Q: This site on UspA, a universal stress protein from Youngiibacter, has a tryptophan set in a glycine-rich loop. The target sequence is: MYKKILVATDGSDYSKRAFEVALEMAKRFQSELEILHVIQDYMKGESNVEVRITKEQVEAVSKEIMERTKGEADTGEISITTKTAFGYPASVIIEEANFGFDLVVMGTKGHGPWGGAIMGSVTQRVAGATVCPVLVVK

The starting nanobody is: EVQLVESGGGLVQAGGSLRLFCAASGFTFSDYSMAWLRQAPGKRREWVALILKWGTKIYADSVKDRFTISRDNAKNTVSLQMNSLKPEDTAIYFCARIRRIVYDLWGQGTQVTVSS

This is the structural model for those sequences.
């Protein structure tokens, strides 16, 4: 029985499909659902704080990513929480999942030039390191 | 060469409209989120609008409902439709590329002047 389900999102169509699958499972198992968006805290410009997106802008973007992930899906009575975190995506997802989650649901990344899904490095690292099952959605 | 070039600035009366354009070259435009910022004389550069690479649009409160950001990935352009312009919108407007959470590429800017 899956009581708590973690869905990782970057706002992509892959993440939206992952959310839809996770939502269907949550309805069937009466699960709580958390949508996690990880912002990679990468500092490339060292010159000037004015050239960074502000914390307020980052939060606004994350809110829009959460809304894009949910789309027009009917969430029903499911308890859905959202969480924005900073760090390296795989590390943050692993850490969150190991705190009481029963399932991680993630989208796949990348396609070969001839079609077909290629599992992304974030998804591979999460699947290899979490203590709970990881469901990868194409 | 990697660059952004703004155009469409000018003088307009209060209440009027302008459309700004930003032409991008030298990089894969569709991979990047883009922004418009502005700087009035003697003021800090401030954010106006963002458009994510997949099209989600986010606005500063001061321009919400008056300005619309758009992108055309086929033409490698970002535009800013500015309606109901006020004298306080007078500024140099800059197009910028966002890489992660940094504005890492800027245009030269285009002047917008709103007269009363």
């Amino acid at each position: 029985m899956y009581k708590k389900i973690l869905v990782a999102t970057d706002g992509s169509d892959y993440s939206k499909r992952a959310f839809e699958v996770a939502l269907e499972m949550a309805k069937r198992f009466q699960s709580e659902l958390e949508i996690l968006h990880v912002i990679q805290d990468y500092m490339k410009g060292e010159s000037n704080v004015e050239v960074r997106i502000t914390k307020e802008q980052v939060e606004a973007v994350s809110k829009e990513i959460m809304e894009r992930t949910k789309g027009e899906a009917d969430t029903g009575e499911i308890s859905i929480t959202t969480k924005t975190a900073f760090g390296y995506p795989a590390s943050v997802i692993i850490e969150e999942a190991n705190f009481g989650f029963d399932l991680v649901v993630m989208g796949t990344k990348g396609h070969g030039p001839w079609g077909g899904a290629i599992m992304g490095s974030v998804t591979q690292r999460v699947a290899g390191a979490t203590v709970c099952p990881v469901l990868v959605v194409k | 060469e990697v660059q952004l070039v703004e155009s469409g600035g000018g003088l307009v009366q209060a209440g009027g409209s302008l459309r700004l354009f930003c032409a991008a070259s030298g990089f894969t435009f569709s991979d990047y989120s883009m922004a418009w910022l502005r700087q009035a004389p003697g003021k800090r550069r401030e954010w106006v609008a963002l458009i994510l690479k997949w099209g989600t649009k986010i606005y500063a409160d001061s321009v919400k409902d008056r300005f619309t950001i758009s992108r055309d990935n086929a033409k490698n352009t970002v535009s800013l439709q500015m309606n109901s312009l006020k004298p306080e919108d007078t500024a140099i407007y800059f197009c910028a590329r966002i890489r992660r959470i940094v504005y890492d590429l800027w245009g030269q800017g285009t002047q917008v002047t709103v007269s009363s």

How should I read the comparisons?

A: Every structure and binding outcome here is computed, not measured. Each variant is compared with the incumbent, the best design so far. Numbering is sequential along each chain, with no antibody scheme.

Q: Binder Arg99, in CDR3, has no consistent target contact. Would swapping the incumbent for the Arg99Lys variant improve predicted binding?

A: No, it's a lateral change. Lysine only grazes target Trp114, so trading positive side chains probably alters little.

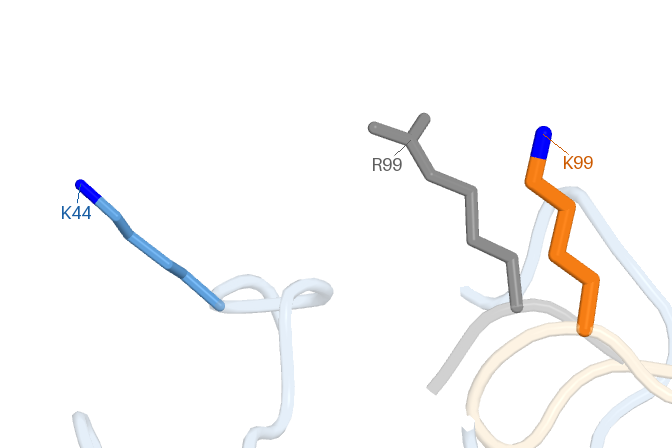
Arg99Lys near target Lys44, with the old side chain gray, the new one orange and target residues blue. Throughout, dashed lines are the polar contacts of just the one model drawn; the text follows the consensus of the predictions, so the two can differ.

Q: In CDR3, Ile101 rests against target Arg52 and shares a backbone hydrogen bond with target Ile53. Does Ile101Leu make it bind better?

A: Yes, predicted binding goes up. Leucine keeps that bond and contacts target Ile39, Asp41, Ile53 and Trp114. Branching farther from the backbone probably suits this largely nonpolar patch. The substitution is carried forward.

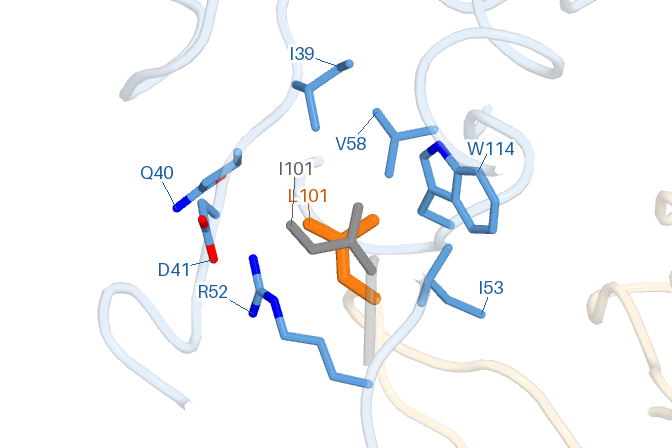
Ile101Leu among target Ile39, Asp41, Arg52, Ile53 and Trp114.

Q: CDR3's Ile98 contacts target Ile53 and Trp114, while its neighbor Arg99 now brushes that tryptophan. Do Ile98Val and Arg99Leu together weaken the interaction?

A: No, the modelled interaction is essentially unaffected. Both new residues reproduce the old contacts, which may explain the tie. Neither is adopted.

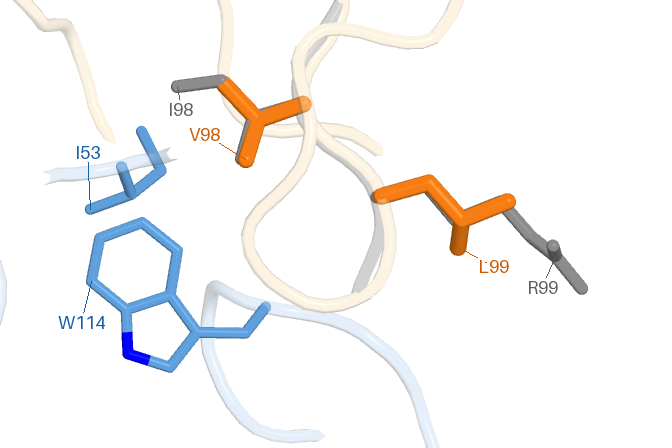
Ile98Val and Arg99Leu beside target Ile53 and Trp114.

Q: Trp54 in CDR2 lies against target Gly11, Arg68 and Pro113. Val102 in CDR3 skims target Met43 and Val51 through Ile53. How would you classify Trp54Thr with Val102Asp?

A: Strongly affinity-reducing, by prediction, and no reliable binding arrangement emerges. Losing a broad aromatic surface could hurt, as could placing a charge near nonpolar residues, but the two effects can't be separated.

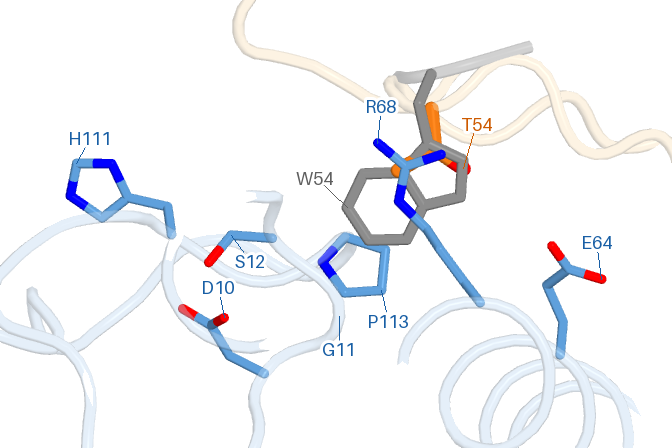
Trp54Thr overlaid on the incumbent's pose, near target Gly11, Glu64, Arg68 and Pro113.

Q: Asp31 in CDR1 makes no lasting target contact. Would the Asp31Tyr variant improve on the incumbent?

A: No, it's a predicted setback, and the binder's placement becomes uncertain. With no steady contact to lose, the contacts don't explain why.

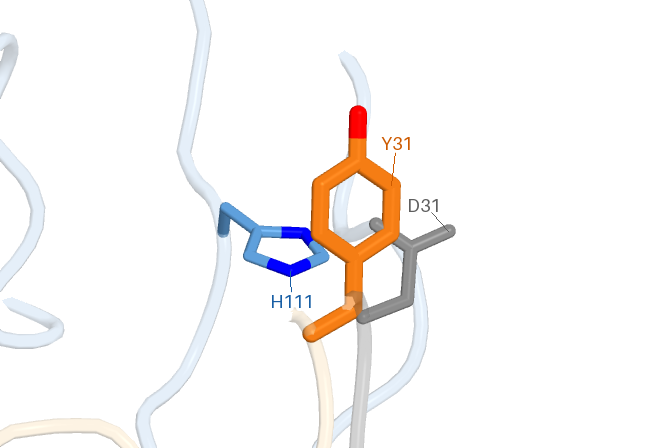
Asp31Tyr near target His111.

Q: Binder Arg100 contacts target Tyr42 and bonds backbone to backbone with Trp114. Binder Leu101 occupies the patch around target Ile39 and Ile53. Does Arg100Lys with Leu101Asn bind better?

A: No, it is predicted to bind far worse, with no dependable pose. Polar asparagine may suit that patch poorly, though lysine could share the blame.

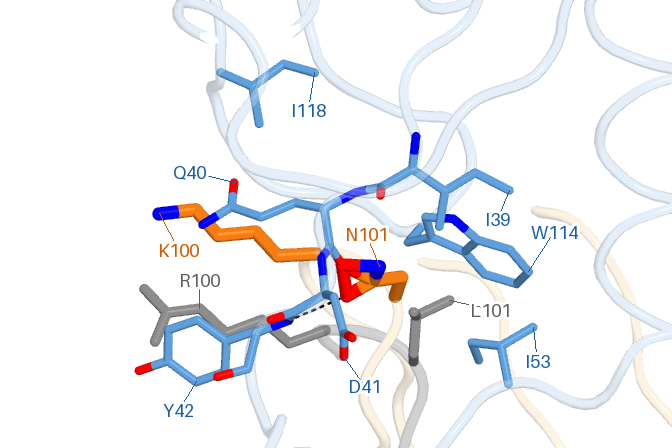
Arg100Lys and Leu101Asn among target Ile39, Tyr42, Ile53 and Trp114.

Q: Does Arg100Gly, removing the side chain that meets target Tyr42, weaken the interaction?

A: No, the computed interaction is about the same. The backbone bond to target Trp114 survives. Binder Arg99 now meets target Tyr42, while binder Trp54 and Leu101 reach target Ile65 and Phe86 respectively, perhaps offsetting the loss. The incumbent stays.

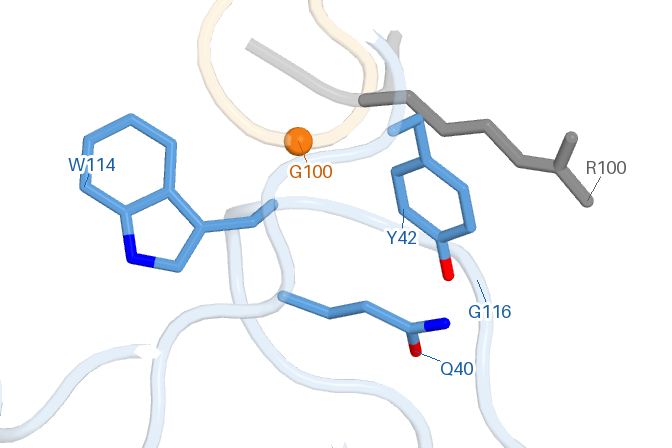
Arg100Gly beside target Gln40, Tyr42, Trp114 and Gly116.

Q: Binder Leu101 touches target Ile39, Asp41, Ile53 and Trp114. Is Leu101Gln affinity-enhancing, affinity-reducing or neutral?

A: Affinity-reducing, in the prediction. Glutamine keeps the backbone bond to target Ile53, touches Tyr42 and hydrogen-bonds to the Gln40 backbone, but loses Ile39 and Asp41. Binder Lys53 also gains a bond to target Gly112. The added bonds apparently don't repay the loss of leucine's nonpolar fit.

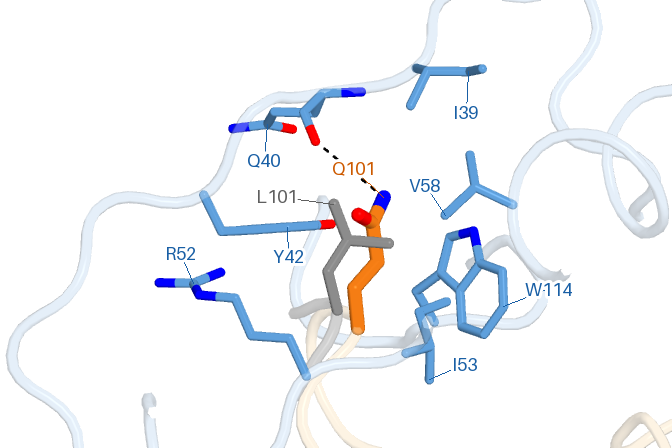
Leu101Gln among target Ile39, Gln40, Tyr42, Ile53 and Trp114.

Q: Tyr103 in CDR3 lies along target Val51, Arg52 and Ile53 and hydrogen-bonds to Gln57. Would switching to Tyr103Pro be an improvement?

A: No, it's a large predicted setback, leaving no trustworthy pose. Proline lacks the aromatic ring, hydroxyl and backbone NH, and it constrains the chain, so it probably can't follow this stretch of the target.

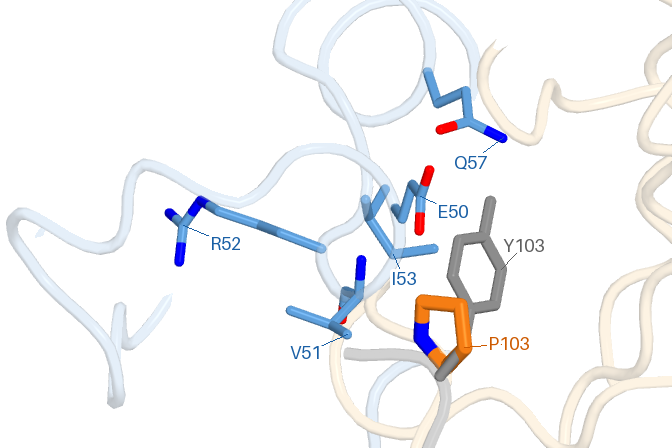
Tyr103Pro overlaid on the incumbent's pose, beside target Val51, Arg52, Ile53 and Gln57.

Q: Lys53 in CDR2 hydrogen-bonds to the backbone of target His111, and binder Arg99 grazes target Trp114. Do Lys53Asn and Arg99Leu together improve binding?

A: Yes, predicted binding goes up greatly, and both are carried forward. Asparagine bonds to the backbones of target His111 and Gly112, while leucine rests on target Gly115. Binder Asp31, Trp54 and Arg100 gain target His111, Ile65 and Gln40 respectively, though binder Ile58 loses target Val61. The pair seems to fit the glycine-rich loop more closely, but neither substitution is tested alone.

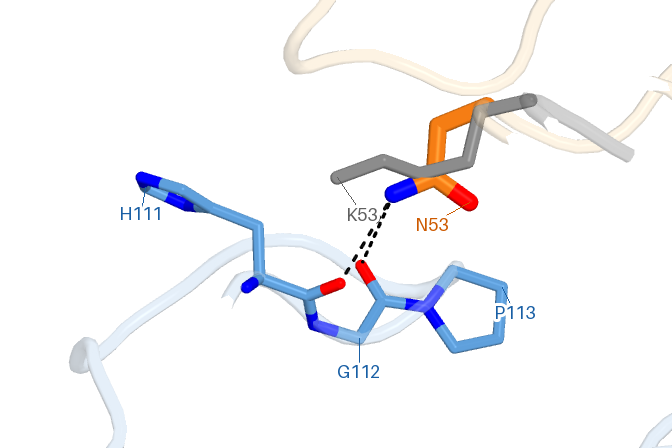
Lys53Asn beside target His111, Gly112 and Pro113.

Q: Binder Trp54 now contacts target Gly11, Ile65, Arg68 and Pro113 and hydrogen-bonds to Glu64. Binder Tyr103 still engages target Val51 through Ile53, plus Gln57. Does Trp54Lys with Tyr103Gln weaken the interaction?

A: Yes, the predicted interaction weakens sharply, and no convincing complex forms. Flexible polar side chains probably can't replace those broad rings, although each one's share is unknown.

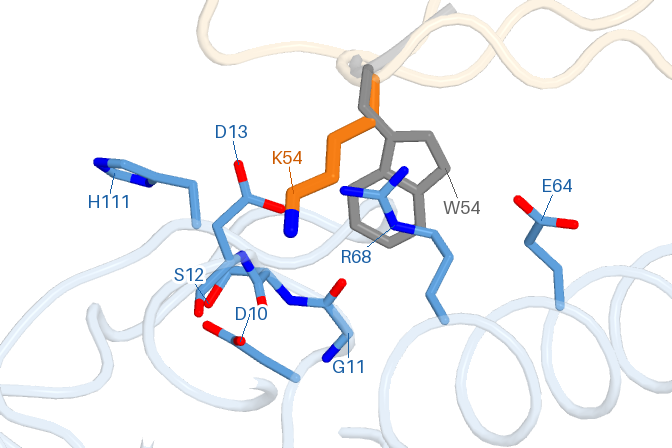
Trp54Lys overlaid on the incumbent's pose, near target Gly11, Glu64 and Arg68.

Q: Binder Asp31 touches target His111, and binder Asn53 bonds to target His111 and Gly112. How does Asp31Ser with Asn53Gln classify?

A: As affinity-reducing in the model. Serine hardly reaches target His111, glutamine bonds only to that residue's backbone, and binder Arg100 loses target Gln40. Side-chain length may matter at either position.

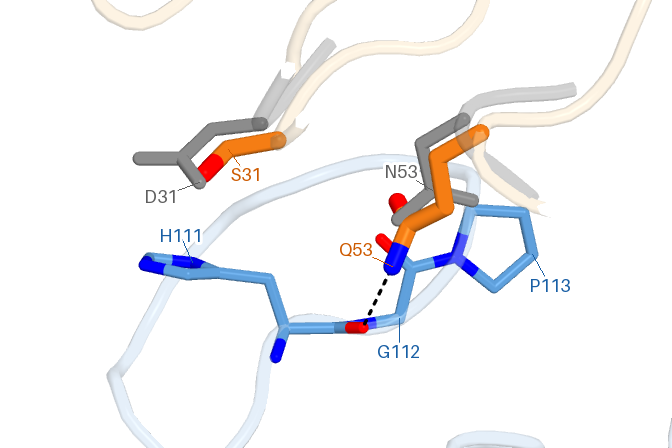
Asp31Ser and Asn53Gln beside target His111, Gly112 and Pro113.

Q: Binder Arg100 now contacts target Gln40 and Tyr42, with backbone bonds to Tyr42 and Trp114. Would Arg100Gly improve this incumbent?

A: Yes, it's a predicted improvement, and it is kept. Glycine retains only the Trp114 bond. Binder Leu99 gains target Tyr42 and binder Leu101 gains target Phe86, although binder Ile98 and Leu101 lose target Trp114. The same substitution is neutral beside Arg99, so perhaps leucine makes better use of the vacated room.

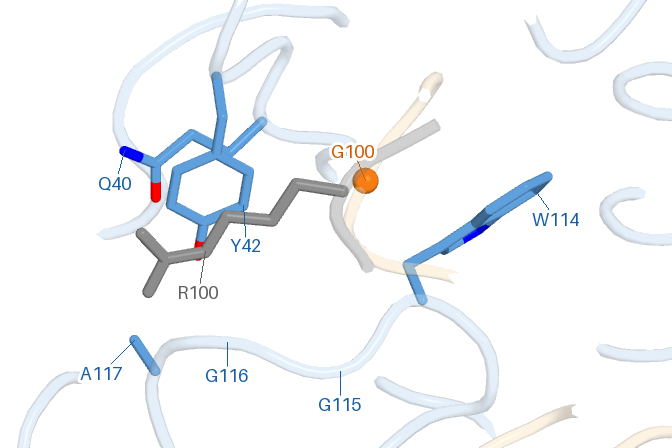
Arg100Gly near target Gln40, Tyr42, Trp114 and Gly115.

Q: Leu52 in CDR2 sits against target Val61 and Pro113. Does Leu52Tyr make the nanobody bind better?

A: No, it is expected to bind far worse. The pose changes, and tyrosine contacts target Ile65 instead. Its ring is probably too large for leucine's space.

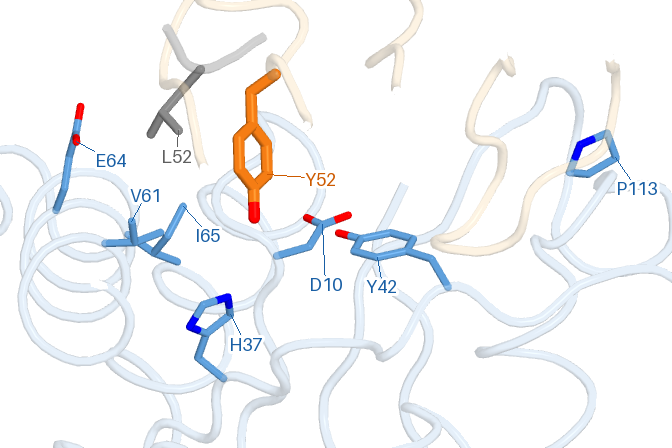
Leu52Tyr among target Val61, Glu64, Ile65 and Pro113.

Q: Binder Leu101 now nestles among target Ile39, Asp41, Ile53 and Phe86. Does Leu101His weaken the interaction?

A: Yes, the modelled interaction weakens greatly. Histidine keeps the backbone bond and adds hydrogen bonds to target Asp41 and Arg52, but gives up packing with Ile39 and Ile53. Binder Val102 also loses target Met43. Again, polar bonds seem a poor exchange for hydrophobic fit here.

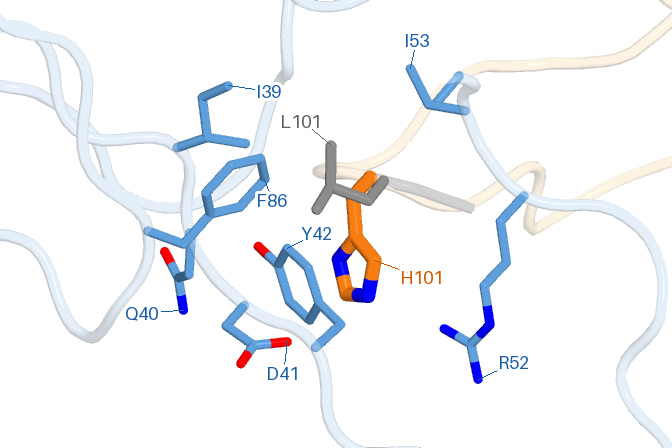
Leu101His among target Ile39, Asp41, Arg52, Ile53 and Phe86.

Q: Binder Gly100 makes just its backbone bond to target Trp114. Is Gly100His enhancing, reducing or neutral?

A: Strongly affinity-reducing, as computed. Histidine keeps the bond and meets target Tyr42 and Gly116, and some neighboring contacts return. However, binder Leu99 loses target Tyr42, and framework Arg45 loses target Val51. The ring may displace Leu99, though arginine is tolerated here, so bulk alone doesn't explain the size of the drop.

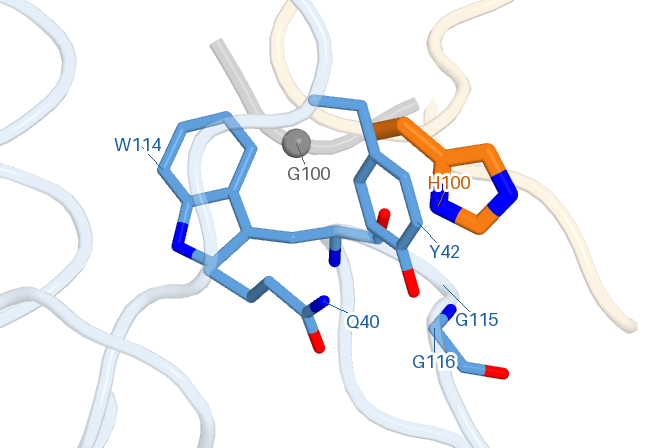
Gly100His beside target Tyr42, Trp114 and Gly116.

Q: Which design comes out best overall?

A: The one carrying Lys53Asn, Arg99Leu, Arg100Gly and Ile101Leu. It has a confidently modelled interface and is predicted to bind far better than the start: EVQLVESGGGLVQAGGSLRLFCAASGFTFSDYSMAWLRQAPGKRREWVALILNWGTKIYADSVKDRFTISRDNAKNTVSLQMNSLKPEDTAIYFCARILGLVYDLWGQGTQVTVSS

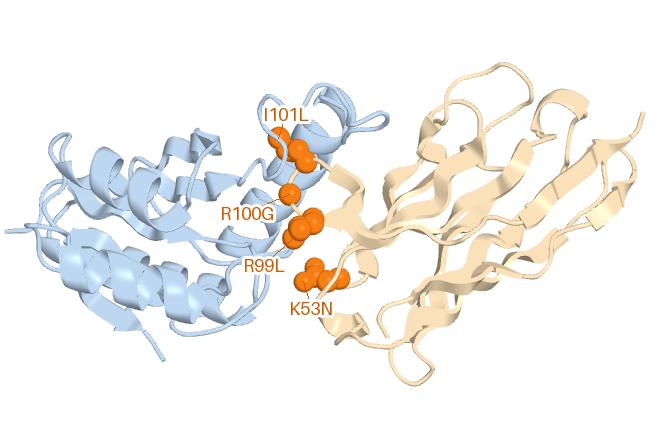
The final complex, with the target pale blue, the binder pale orange and side chains that differ from the start as orange spheres.

Q: What does this target want from a binder?

A: In CDR3, the predictions favor leucine at 101 against target Ile39, Ile53 and Phe86, and glycine at 100 beside a Leu99 that reaches target Tyr42 and Gly115. Backbone bonds tie this loop to target Ile53 and Trp114, and binder Tyr103 covers target Val51 through Ile53.

In CDR2, they favor leucine at 52 and, on evidence from paired substitutions, a short amide at 53 for the glycine-rich loop's backbone and tryptophan at 54 against the target's helix.

They argue against polar residues at binder position 101, even ones that add hydrogen bonds, and against tyrosine at 31 or 52, histidine at 100 and proline at 103. Every variant that removes the aromatic ring at 54 or 103 is predicted to bind far worse.